The binder covers a patch of a Weeksellaceae TonB C-terminal domain made mostly of loops, with a few residues contributed by helices. The binder is an antibody Fv. Its heavy chain meets an acidic stretch at the end of a helix, while its light chain lies across loops that mix hydrophobic, polar and charged side chains.

Target sequence: MKKFAFLLLLSICNLCFSQETYNVKTVDQFAIYPTCKDSIDKFAECFDQKLNEDLQTKLSKIKLDKILKTQGEYFAKLNFVVDEEGNFTNIRISGNDVLGRISKEVLLKINNEQIDNETKISPALLNGNPVKINYAVPVKYVIK

Starting Fv: VH: DVQLQESGPSLVKPSQTLSLTCSVTGDSVRREAWSWIRKFPGNRLEYMGYVNRKGKSGYNPSLKSRISITRDTSKNQYYLDLNSVTTEDTATYYCANRDLKYWGQGTLVTVSA VL: DIVLTQSPATLSVTPGNSVSLSCRASQSIARNLHWYQQKSHESPRLLIKFAAALESGIPSRFSGSGSGTDFTLSINSVETEDFGMYFCQQDFNPPATFGGGTKLEIK

Folding the sequences together gives this model.
């Protein structure tokens, strides 16, 4: 009874995969960050490295110490989807609210610049089809 | 449904500027990036360039000194200007969206004295 | 620029037989290779994106494979409406480039 119901849900979910979001281990080719085109075997690792570098570079230009005001370490996490067009969507924040909201705006700016400069992310692929993937970026900022 | 239609002269004299218009229906020119492609006699295709959502353009380096792609969002049109043409610019010119999924019917432009 | 080399230049086939068309890239383009069909007096028609993803409305007798530098378009049981030109196209590195085409013609 319970095993049959579980198998039935798995069969229904096969149709749902065209609507579902995936992770790095379930796709045939991870999304390709624009500066990662030479990292054929390591698209996911390069994506993580390059996105984090771009995020930190843009955050470093913001006077966060004037906004956060108190010395210390601040932590936020951005959870989002890289969609079938290579865009960042469904961005959710956790941790420090101010750092999170600022980091979300920076993430959107990165994506908009990619679109406007024709340096777009290539989408992740499963069975040759573009698919959505879940992604998370931790953000740390230190005011000394 | 997105539809694209090229218009402009079919005959241009050498050294003149080739100017074409693409009229877009079913989508807003402001919302996407739009491309020009040409097909030479002998079936060689060349991507010419684009205009993006911000009105900035990018060009094939082979054409950069001669090409301009612009848009008019109020008319829902975008344009190709190719300066100093020669007979080697004789081709069928297509407008298309940036992803090259939706194409116009194409217009043959002959460059001849 | 990335050069795409298509072979053969012309392929003669009797309807009902199957064919494969080759596209080779001068450097790796991952799976960012797309296939187009162009019949006489028509605009190019997108068949396959990302090496293997069949576009909506394209018959299932069309399929694609490959990654890196070597790509194949296959047509299982060629039909009379399939005759025409076939182009591969890459958008991995600007500028986008096209292959020289393969003419599929009746034998």
């Amino acid at each position: 009874m319970k095993k049959f119901a579980f198998l039935l849900l798995l069969s229904i979910c096969n149709l749902c995969f065209s609507q579902e979001t995936y992770n790095v281990k379930t796709v045939d080719q991870f999304a390709i960050y624009p500066t990662c085109k030479d990292s054929i075997d390591k698209f996911a690792e390069c994506f993580d490295q390059k996105l984090n570098e771009d995020l930190q570079t843009k955050l470093s230009k913001i006077k966060l110490d004037k906004i956060l005001k108190t010395q210390g370490e601040y932590f936020a996490k951005l959870n989002f989807v890289v969609d079938e067009e290579g865009n960042f969507t469904n961005i959710r924040i956790s941790g420090n609210d101010v750092l999170g909201r600022i980091s979300k705006e920076v993430l959107l700016k990165i994506n908009n610049e990619q679109i406007d400069n024709e340096t777009k992310i290539s989408p992740a692929l499963l069975n040759g089809n573009p698919v959505k993937i879940n992604y998370a970026v931790p953000v740390k900022y230190v005011i000394k | 449904d997105v539809q694209l239609q090229e218009s402009g002269p079919s005959l241009v004299k050498p050294s003149q500027t080739l100017s074409l218009t693409c009229s877009v229906t079913g989508d807003s020119v402001r919302r996407e990036a739009w491309s020009w492609i040409r097909k030479f006699p002998g079936n060689r295709l060349e991507y010419m360039g684009y205009v993006n959502r911000k009105g900035k353009s990018g060009y094939n380096p082979s054409l950069k000194s001669r090409i301009s792609i612009t848009r008019d969002t109020s008319k829902n049109q975008y344009y190709l200007d190719l300066n100093s043409v020669t007979t080697e610019d004789t081709a069928t010119y297509y407008c298309a969206n940036r992803d090259l999924k939706y194409w116009g019917q194409g217009t043959l432009v002959t460059v001849s004295a | 620029d990335i050069v795409l080399t298509q072979s053969p230049a012309t392929l003669s086939v009797t309807p009902g037989n199957s064919v494969s068309l080759s596209c080779r890239a001068s450097q790796s383009i991952a799976r960012n290779l797309h296939w187009y069909q162009q019949k006489s007096h028509e605009s190019p028609r997108l068949l396959i994106k990302f090496a293997a993803a069949l576009e909506s409305g394209i018959p299932s007798r069309f399929s694609g494979s490959g990654s890196g530098t070597d790509f194949t378009l296959s047509i299982n049981s060629v039909e009379t409406e399939d005759f025409g030109m076939y182009f591969c196209q890459q958008d991995f590195n600007p500028p986008a480039t096209f292959g020289g085409g393969t003419k599929l013609e009746i034998k």

Residues are numbered sequentially along each chain, not by an antibody scheme. All structures and binding effects here are computed, so they are plausible estimates rather than measurements.

In the starting design, which is the first baseline, heavy-chain Asn52, Arg53 and Lys54 gather around target Asp116, and heavy-chain Tyr50 and Arg98 meet target Glu118. Light-chain Ala30, Arg31 and Asn32 touch target Phe43, Leu125 and Ser122, respectively. Light-chain Phe50 covers target Pro123, Leu125 and Pro130, and light-chain Phe92 rests on target Lys37.

Variant 1 combines heavy-chain Lys54Asn with light-chain Arg31Tyr and is predicted to bind worse than the baseline. The substitutions remove long, positive side chains that lie against target Asp116 and Leu125, respectively. The new complex cannot be modelled reliably, so what the replacements touch, and which is responsible, is unknown.

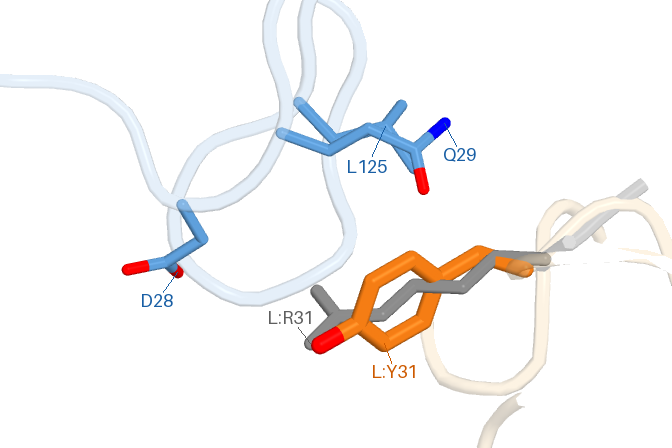
Light-chain Arg31Tyr near target Asp28, Gln29 and Leu125, with the old side chain in gray, the new one in orange and target residues in blue. The close-ups each come from a single predicted structure, whose polar contacts are dashed; the discussion ignores those that don't recur across predictions.

Variant 2, with heavy-chain Lys54His and light-chain Phe92Trp, is inferior by the score. Histidine gives up most of the positive charge beside target Asp116, and tryptophan enlarges the CDR-L3 ring that rests on target Lys37. Weaker attraction or crowding could contribute, but there is no dependable structure to distinguish them.

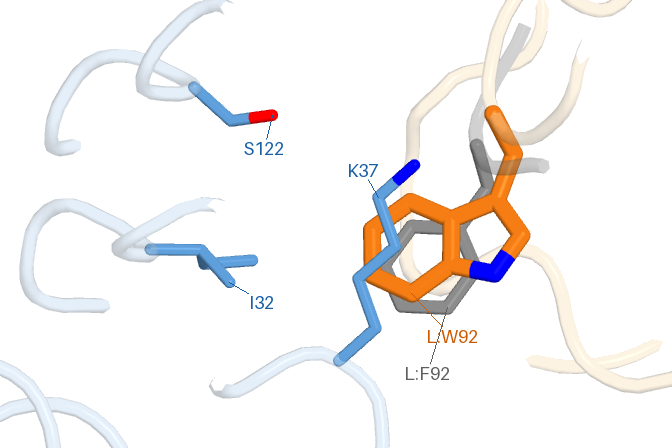
Light-chain Phe92Trp beside target Ile32, Lys37 and Ser122.

With heavy-chain Arg98Ser and light-chain Asn32Arg in variant 3, predicted affinity is lower. Serine cannot reproduce the salt bridge from CDR-H3 to target Glu118, and a long cation replaces the small CDR-L1 amide that hydrogen-bonds to target Ser122. The variant's position on the target is uncertain, and either substitution could account for the decline.

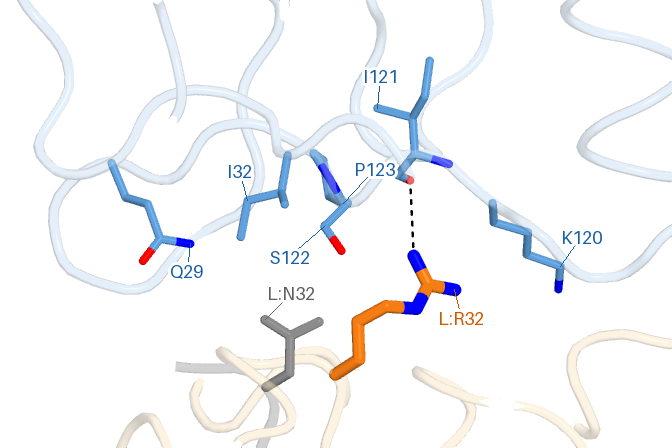
Light-chain Asn32Arg among target Gln29, Ile32 and Lys120 through Pro123.

Variant 4 carries heavy-chain Asn52Leu and Arg53Tyr and is predicted to bind worse. In the baseline, this CDR-H2 asparagine hydrogen-bonds to the backbone of target Asp116, while the arginine pairs with its carboxylate and leans on target Ile115. No reliable placement emerges, but leucine has no polar side-chain group and tyrosine no charge, which probably makes the pair a poor match for an acidic site.

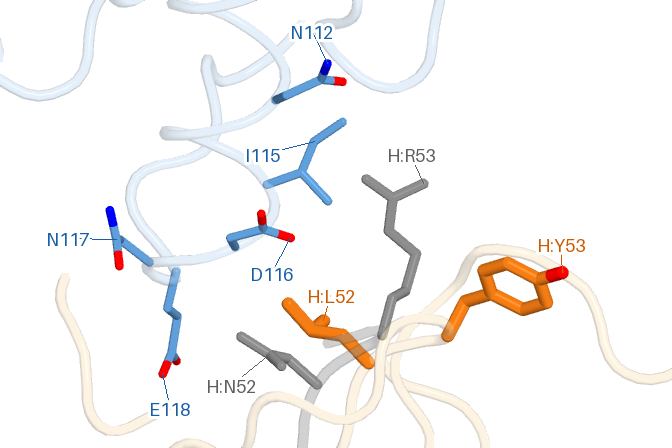
Heavy-chain Asn52Leu and Arg53Tyr facing target Asn112 and Ile115 through Glu118.

Variant 5 pairs light-chain Arg31Tyr with light-chain Asn93Lys, is predicted to bind better, and becomes the baseline. Where the arginine touches only target Leu125, the tyrosine also lies against Gln29, Ile32 and Ser122 and hydrogen-bonds to the Pro123 backbone. A ring with a polar tip suits this mixture of hydrophobic surface and exposed backbone. In CDR-L3, the asparagine only grazes target Lys37, whereas the lysine lies along it and forms a salt bridge with target Asp38.

Elsewhere, heavy-chain Arg53 gains a hydrogen bond to target Asn112. Heavy-chain Arg98 loses its salt bridge, and light-chain Phe50 and Ala53 lose contact with target Leu125 and Asn129, respectively. The same tyrosine appears in variant 1, so the accompanying substitution evidently matters.

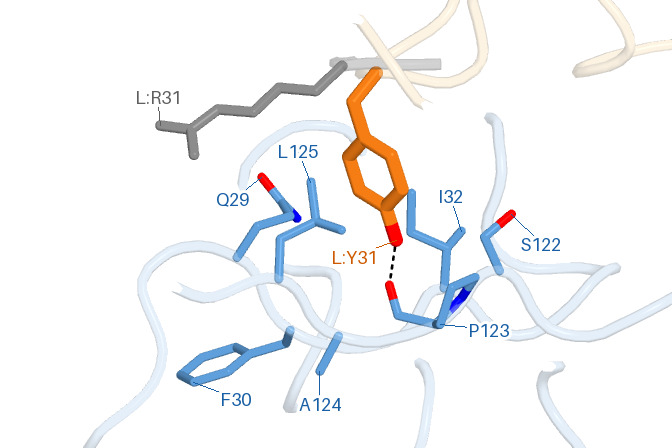
Light-chain Arg31Tyr with target Gln29, Phe30, Ile32 and Ser122 through Leu125.

Light-chain Phe50Tyr and Phe92Ile make variant 6 inferior by the score. The first adds a hydroxyl to a CDR-L2 ring that sits on the nonpolar target residues Pro123 and Pro130. The second exchanges the flat ring against target Lys37 for a branched side chain. Either might spoil the fit, although the modelled complex is too uncertain to show it.

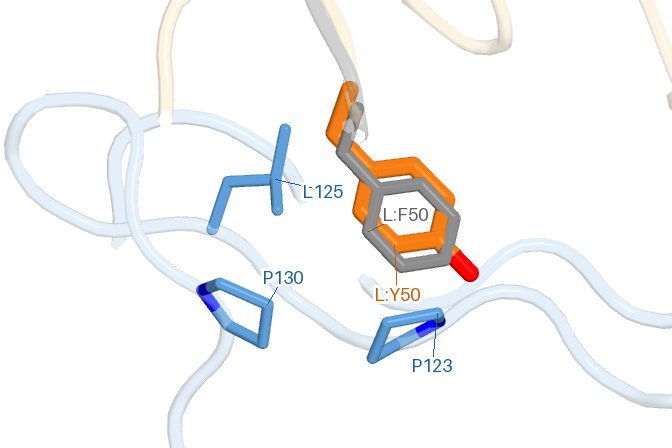
Light-chain Phe50Tyr beside target Pro123, Leu125 and Pro130.

Variant 7 introduces heavy-chain Ala33Leu and light-chain Ser28Lys, and its predicted affinity is higher. The CDR-H1 alanine has no consistent contact with the target, but leucine reaches the hydrophobic side chain of target Ile115. In CDR-L1, lysine settles against target Ile40, which serine only brushes. Both longer side chains seem to cover previously unused nonpolar surface, and both enter the baseline, with their separate contributions unresolved.

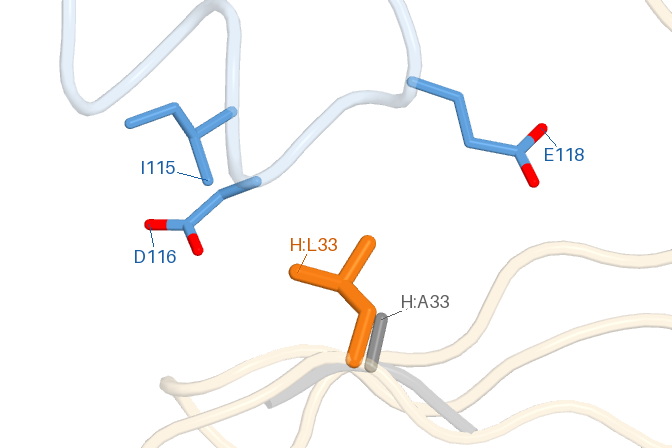
Heavy-chain Ala33Leu near target Ile115, Asp116 and Glu118.

Variant 8, carrying heavy-chain Tyr50Thr and light-chain Phe92Tyr, is superior by the score and becomes the baseline. The smaller threonine in CDR-H2 still touches target Glu118. The new tyrosine keeps the packing and main-chain hydrogen bond that phenylalanine makes with target Lys37, and its hydroxyl allows a further bond to that residue's backbone.

Hydrogen bonds also appear between the heavy-chain Arg53 backbone and target Asp116, and between light-chain Tyr31 and the target Phe30 backbone. Meanwhile, heavy-chain Tyr47 loses a hydrogen bond to target Glu118, and heavy-chain Arg98 leaves target Ile115. The added bonds plausibly outweigh these losses, but neither substitution can be credited alone.

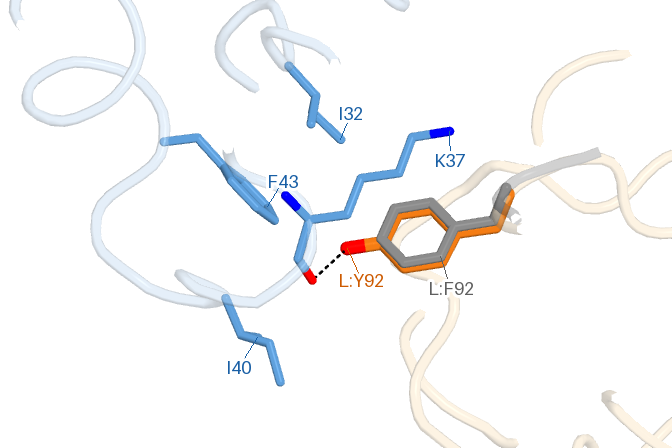
Light-chain Phe92Tyr among target Ile32, Lys37, Ile40 and Phe43.

Variant 9 combines heavy-chain Lys54Arg with light-chain Tyr92Ala and is predicted to bind far worse. The arginine forms a salt bridge with target Asp116, which the baseline lysine now scarcely reaches. The alanine still touches target Lys37 but no longer hydrogen-bonds to it, and light-chain Lys93 shifts its packing from target Lys37 to Asp38. The loosening around this loop appears to cost more than the salt bridge returns.

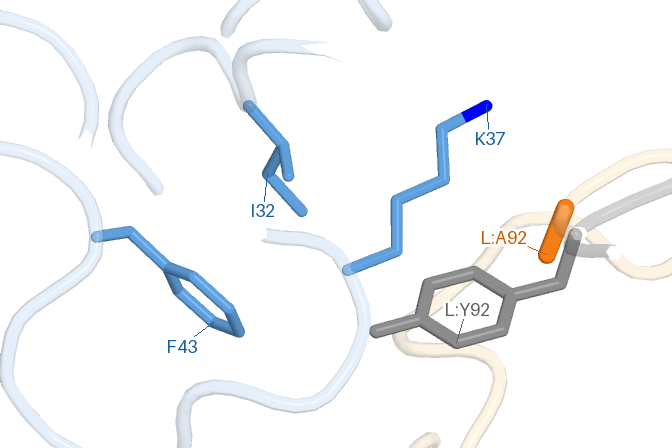
Light-chain Tyr92Ala with target Ile32, Lys37 and Phe43.

For variant 10, with light-chain Ala52Gln and Tyr92Ser, predicted affinity is much lower. The CDR-L2 glutamine makes fuller contact with target Gly128 than alanine does, but the serine retains only its main-chain hydrogen bond to target Lys37. Light-chain Tyr31 loses its bond to target Phe30, and light-chain Phe50 and Lys93 come away from target Leu125 and Lys37, respectively. As in variant 9, removal of the ring is the likelier cause.

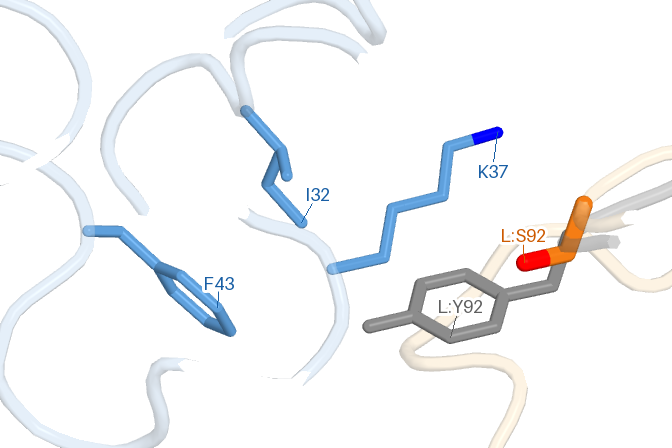
Light-chain Tyr92Ser with target Ile32, Lys37 and Phe43.

Heavy-chain Arg53His and light-chain Lys28Arg leave variant 11 far inferior by the score. In the baseline, heavy-chain Arg53 engages target Asn112, Ile115 and Asp116 through hydrogen bonding, packing and a salt bridge, whereas light-chain Lys28 holds no persistent contact. The variant yields no trustworthy arrangement, but this contrast points toward the histidine, which is shorter than arginine and mostly uncharged.

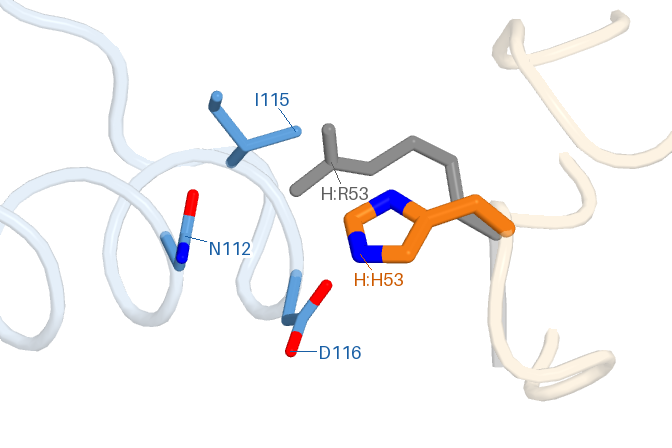
Heavy-chain Arg53His facing target Asn112, Ile115 and Asp116.

Variant 12, with heavy-chain Leu33Arg and light-chain Tyr92Leu, is predicted to bind much worse. A charged side chain replaces the leucine lying on target Ile115 and Glu118, and the ring and hydroxyl at target Lys37 are removed. Arginine might in principle pair with the glutamate, but the complex is too poorly defined to reveal new contacts or separate the effects.

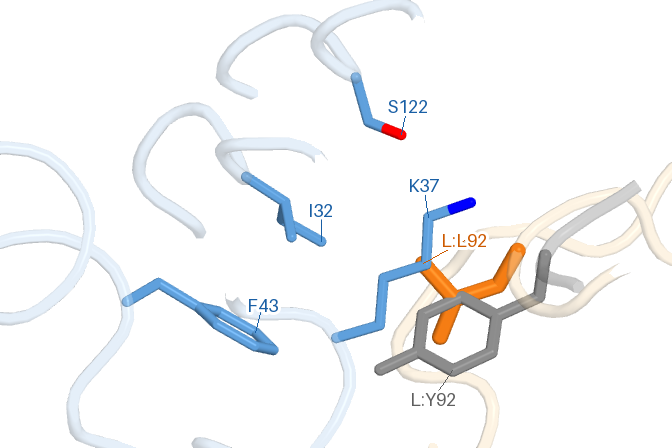
Light-chain Tyr92Leu near target Ile32, Lys37, Phe43 and Ser122.

Variant 13 makes the single substitution light-chain Asn32Pro, and predicted affinity is higher, so proline joins the baseline. It gives up the asparagine's hydrogen bond to target Ser122 and only skims that residue, so its direct contacts do not explain the gain. Proline may stiffen CDR-L1 beside light-chain Tyr31. A close approach between the positive charges of heavy-chain Arg98 and target Lys120 also disappears, which may help.

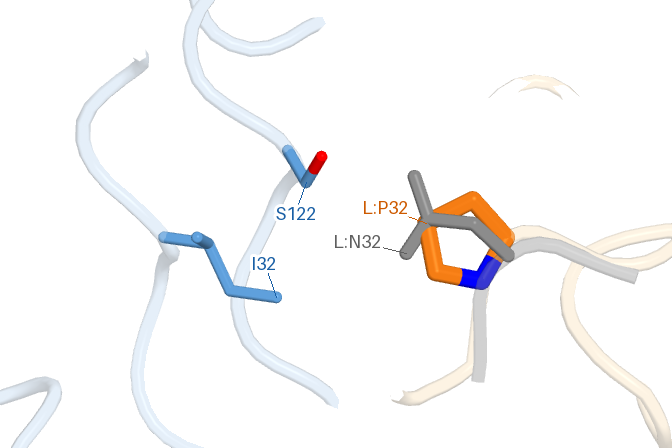
Light-chain Asn32Pro beside target Ile32 and Ser122.

With light-chain Tyr31Val alone, variant 14 is inferior by the score. Valine makes only glancing contact with target Ile32 and Ser122. It loses the tyrosine's packing on target Gln29 and Leu125, along with the hydrogen bonds to the backbone of Ser122 and Pro123. Light-chain Ala30 gains a main-chain hydrogen bond to target Gln29, and light-chain Pro32 reaches target Leu125, but these apparently cannot replace the ring and its hydroxyl.

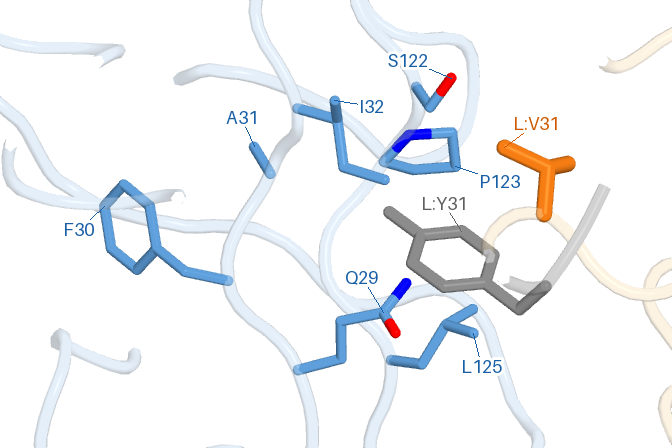
Light-chain Tyr31Val among target Gln29 through Ile32, Ser122, Pro123 and Leu125.

The best design overall is variant 13, which is predicted to bind far better than the starting Fv and has a confidently modelled interface. It carries heavy-chain Ala33Leu and Tyr50Thr, together with light-chain Ser28Lys, Arg31Tyr, Asn32Pro, Phe92Tyr and Asn93Lys.

Final Fv: VH: DVQLQESGPSLVKPSQTLSLTCSVTGDSVRRELWSWIRKFPGNRLEYMGTVNRKGKSGYNPSLKSRISITRDTSKNQYYLDLNSVTTEDTATYYCANRDLKYWGQGTLVTVSA VL: DIVLTQSPATLSVTPGNSVSLSCRASQKIAYPLHWYQQKSHESPRLLIKFAAALESGIPSRFSGSGSGTDFTLSINSVETEDFGMYFCQQDYKPPATFGGGTKLEIK

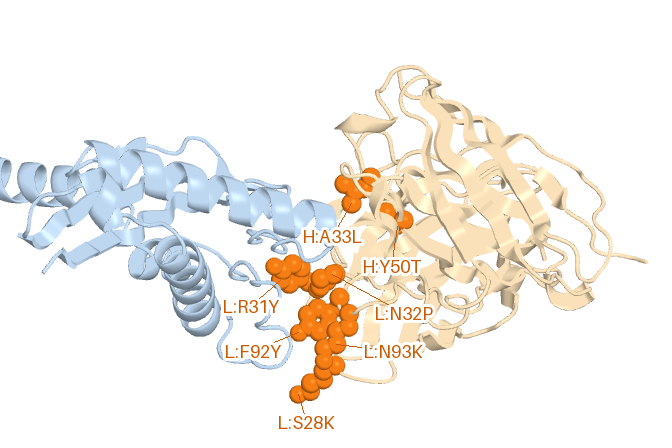
The whole final complex, with the target in pale blue, the binder in pale orange and the side chains that differ from the start as orange spheres.

On the target's loops, the predictions favor tyrosines that both pack and hydrogen-bond to exposed backbone: light-chain Tyr31 between target Ile32 and the Ser122 to Leu125 segment, and light-chain Tyr92 at target Lys37. On the acidic residues they favor long, positive side chains, with heavy-chain Arg53 at target Asp116, light-chain Lys93 at target Asp38, and heavy-chain Arg98, whose salt bridge to target Glu118 is present again in the final model. Heavy-chain Asn52 adds a bond to the target backbone. Nonpolar contact comes from heavy-chain Leu33 on target Ile115, light-chain Phe50 across target Pro123, Leu125 and Pro130, and light-chain Lys28 on target Ile40. Proline is preferred to asparagine at light-chain position 32.

The predictions disfavor valine in place of light-chain Tyr31, small or aliphatic residues or tryptophan at light-chain position 92, and loss of the arginines at heavy-chain positions 53 and 98. Only the preferences at light-chain positions 31 and 32 rest on single substitutions, and the others are inferred from paired changes and modelled contacts.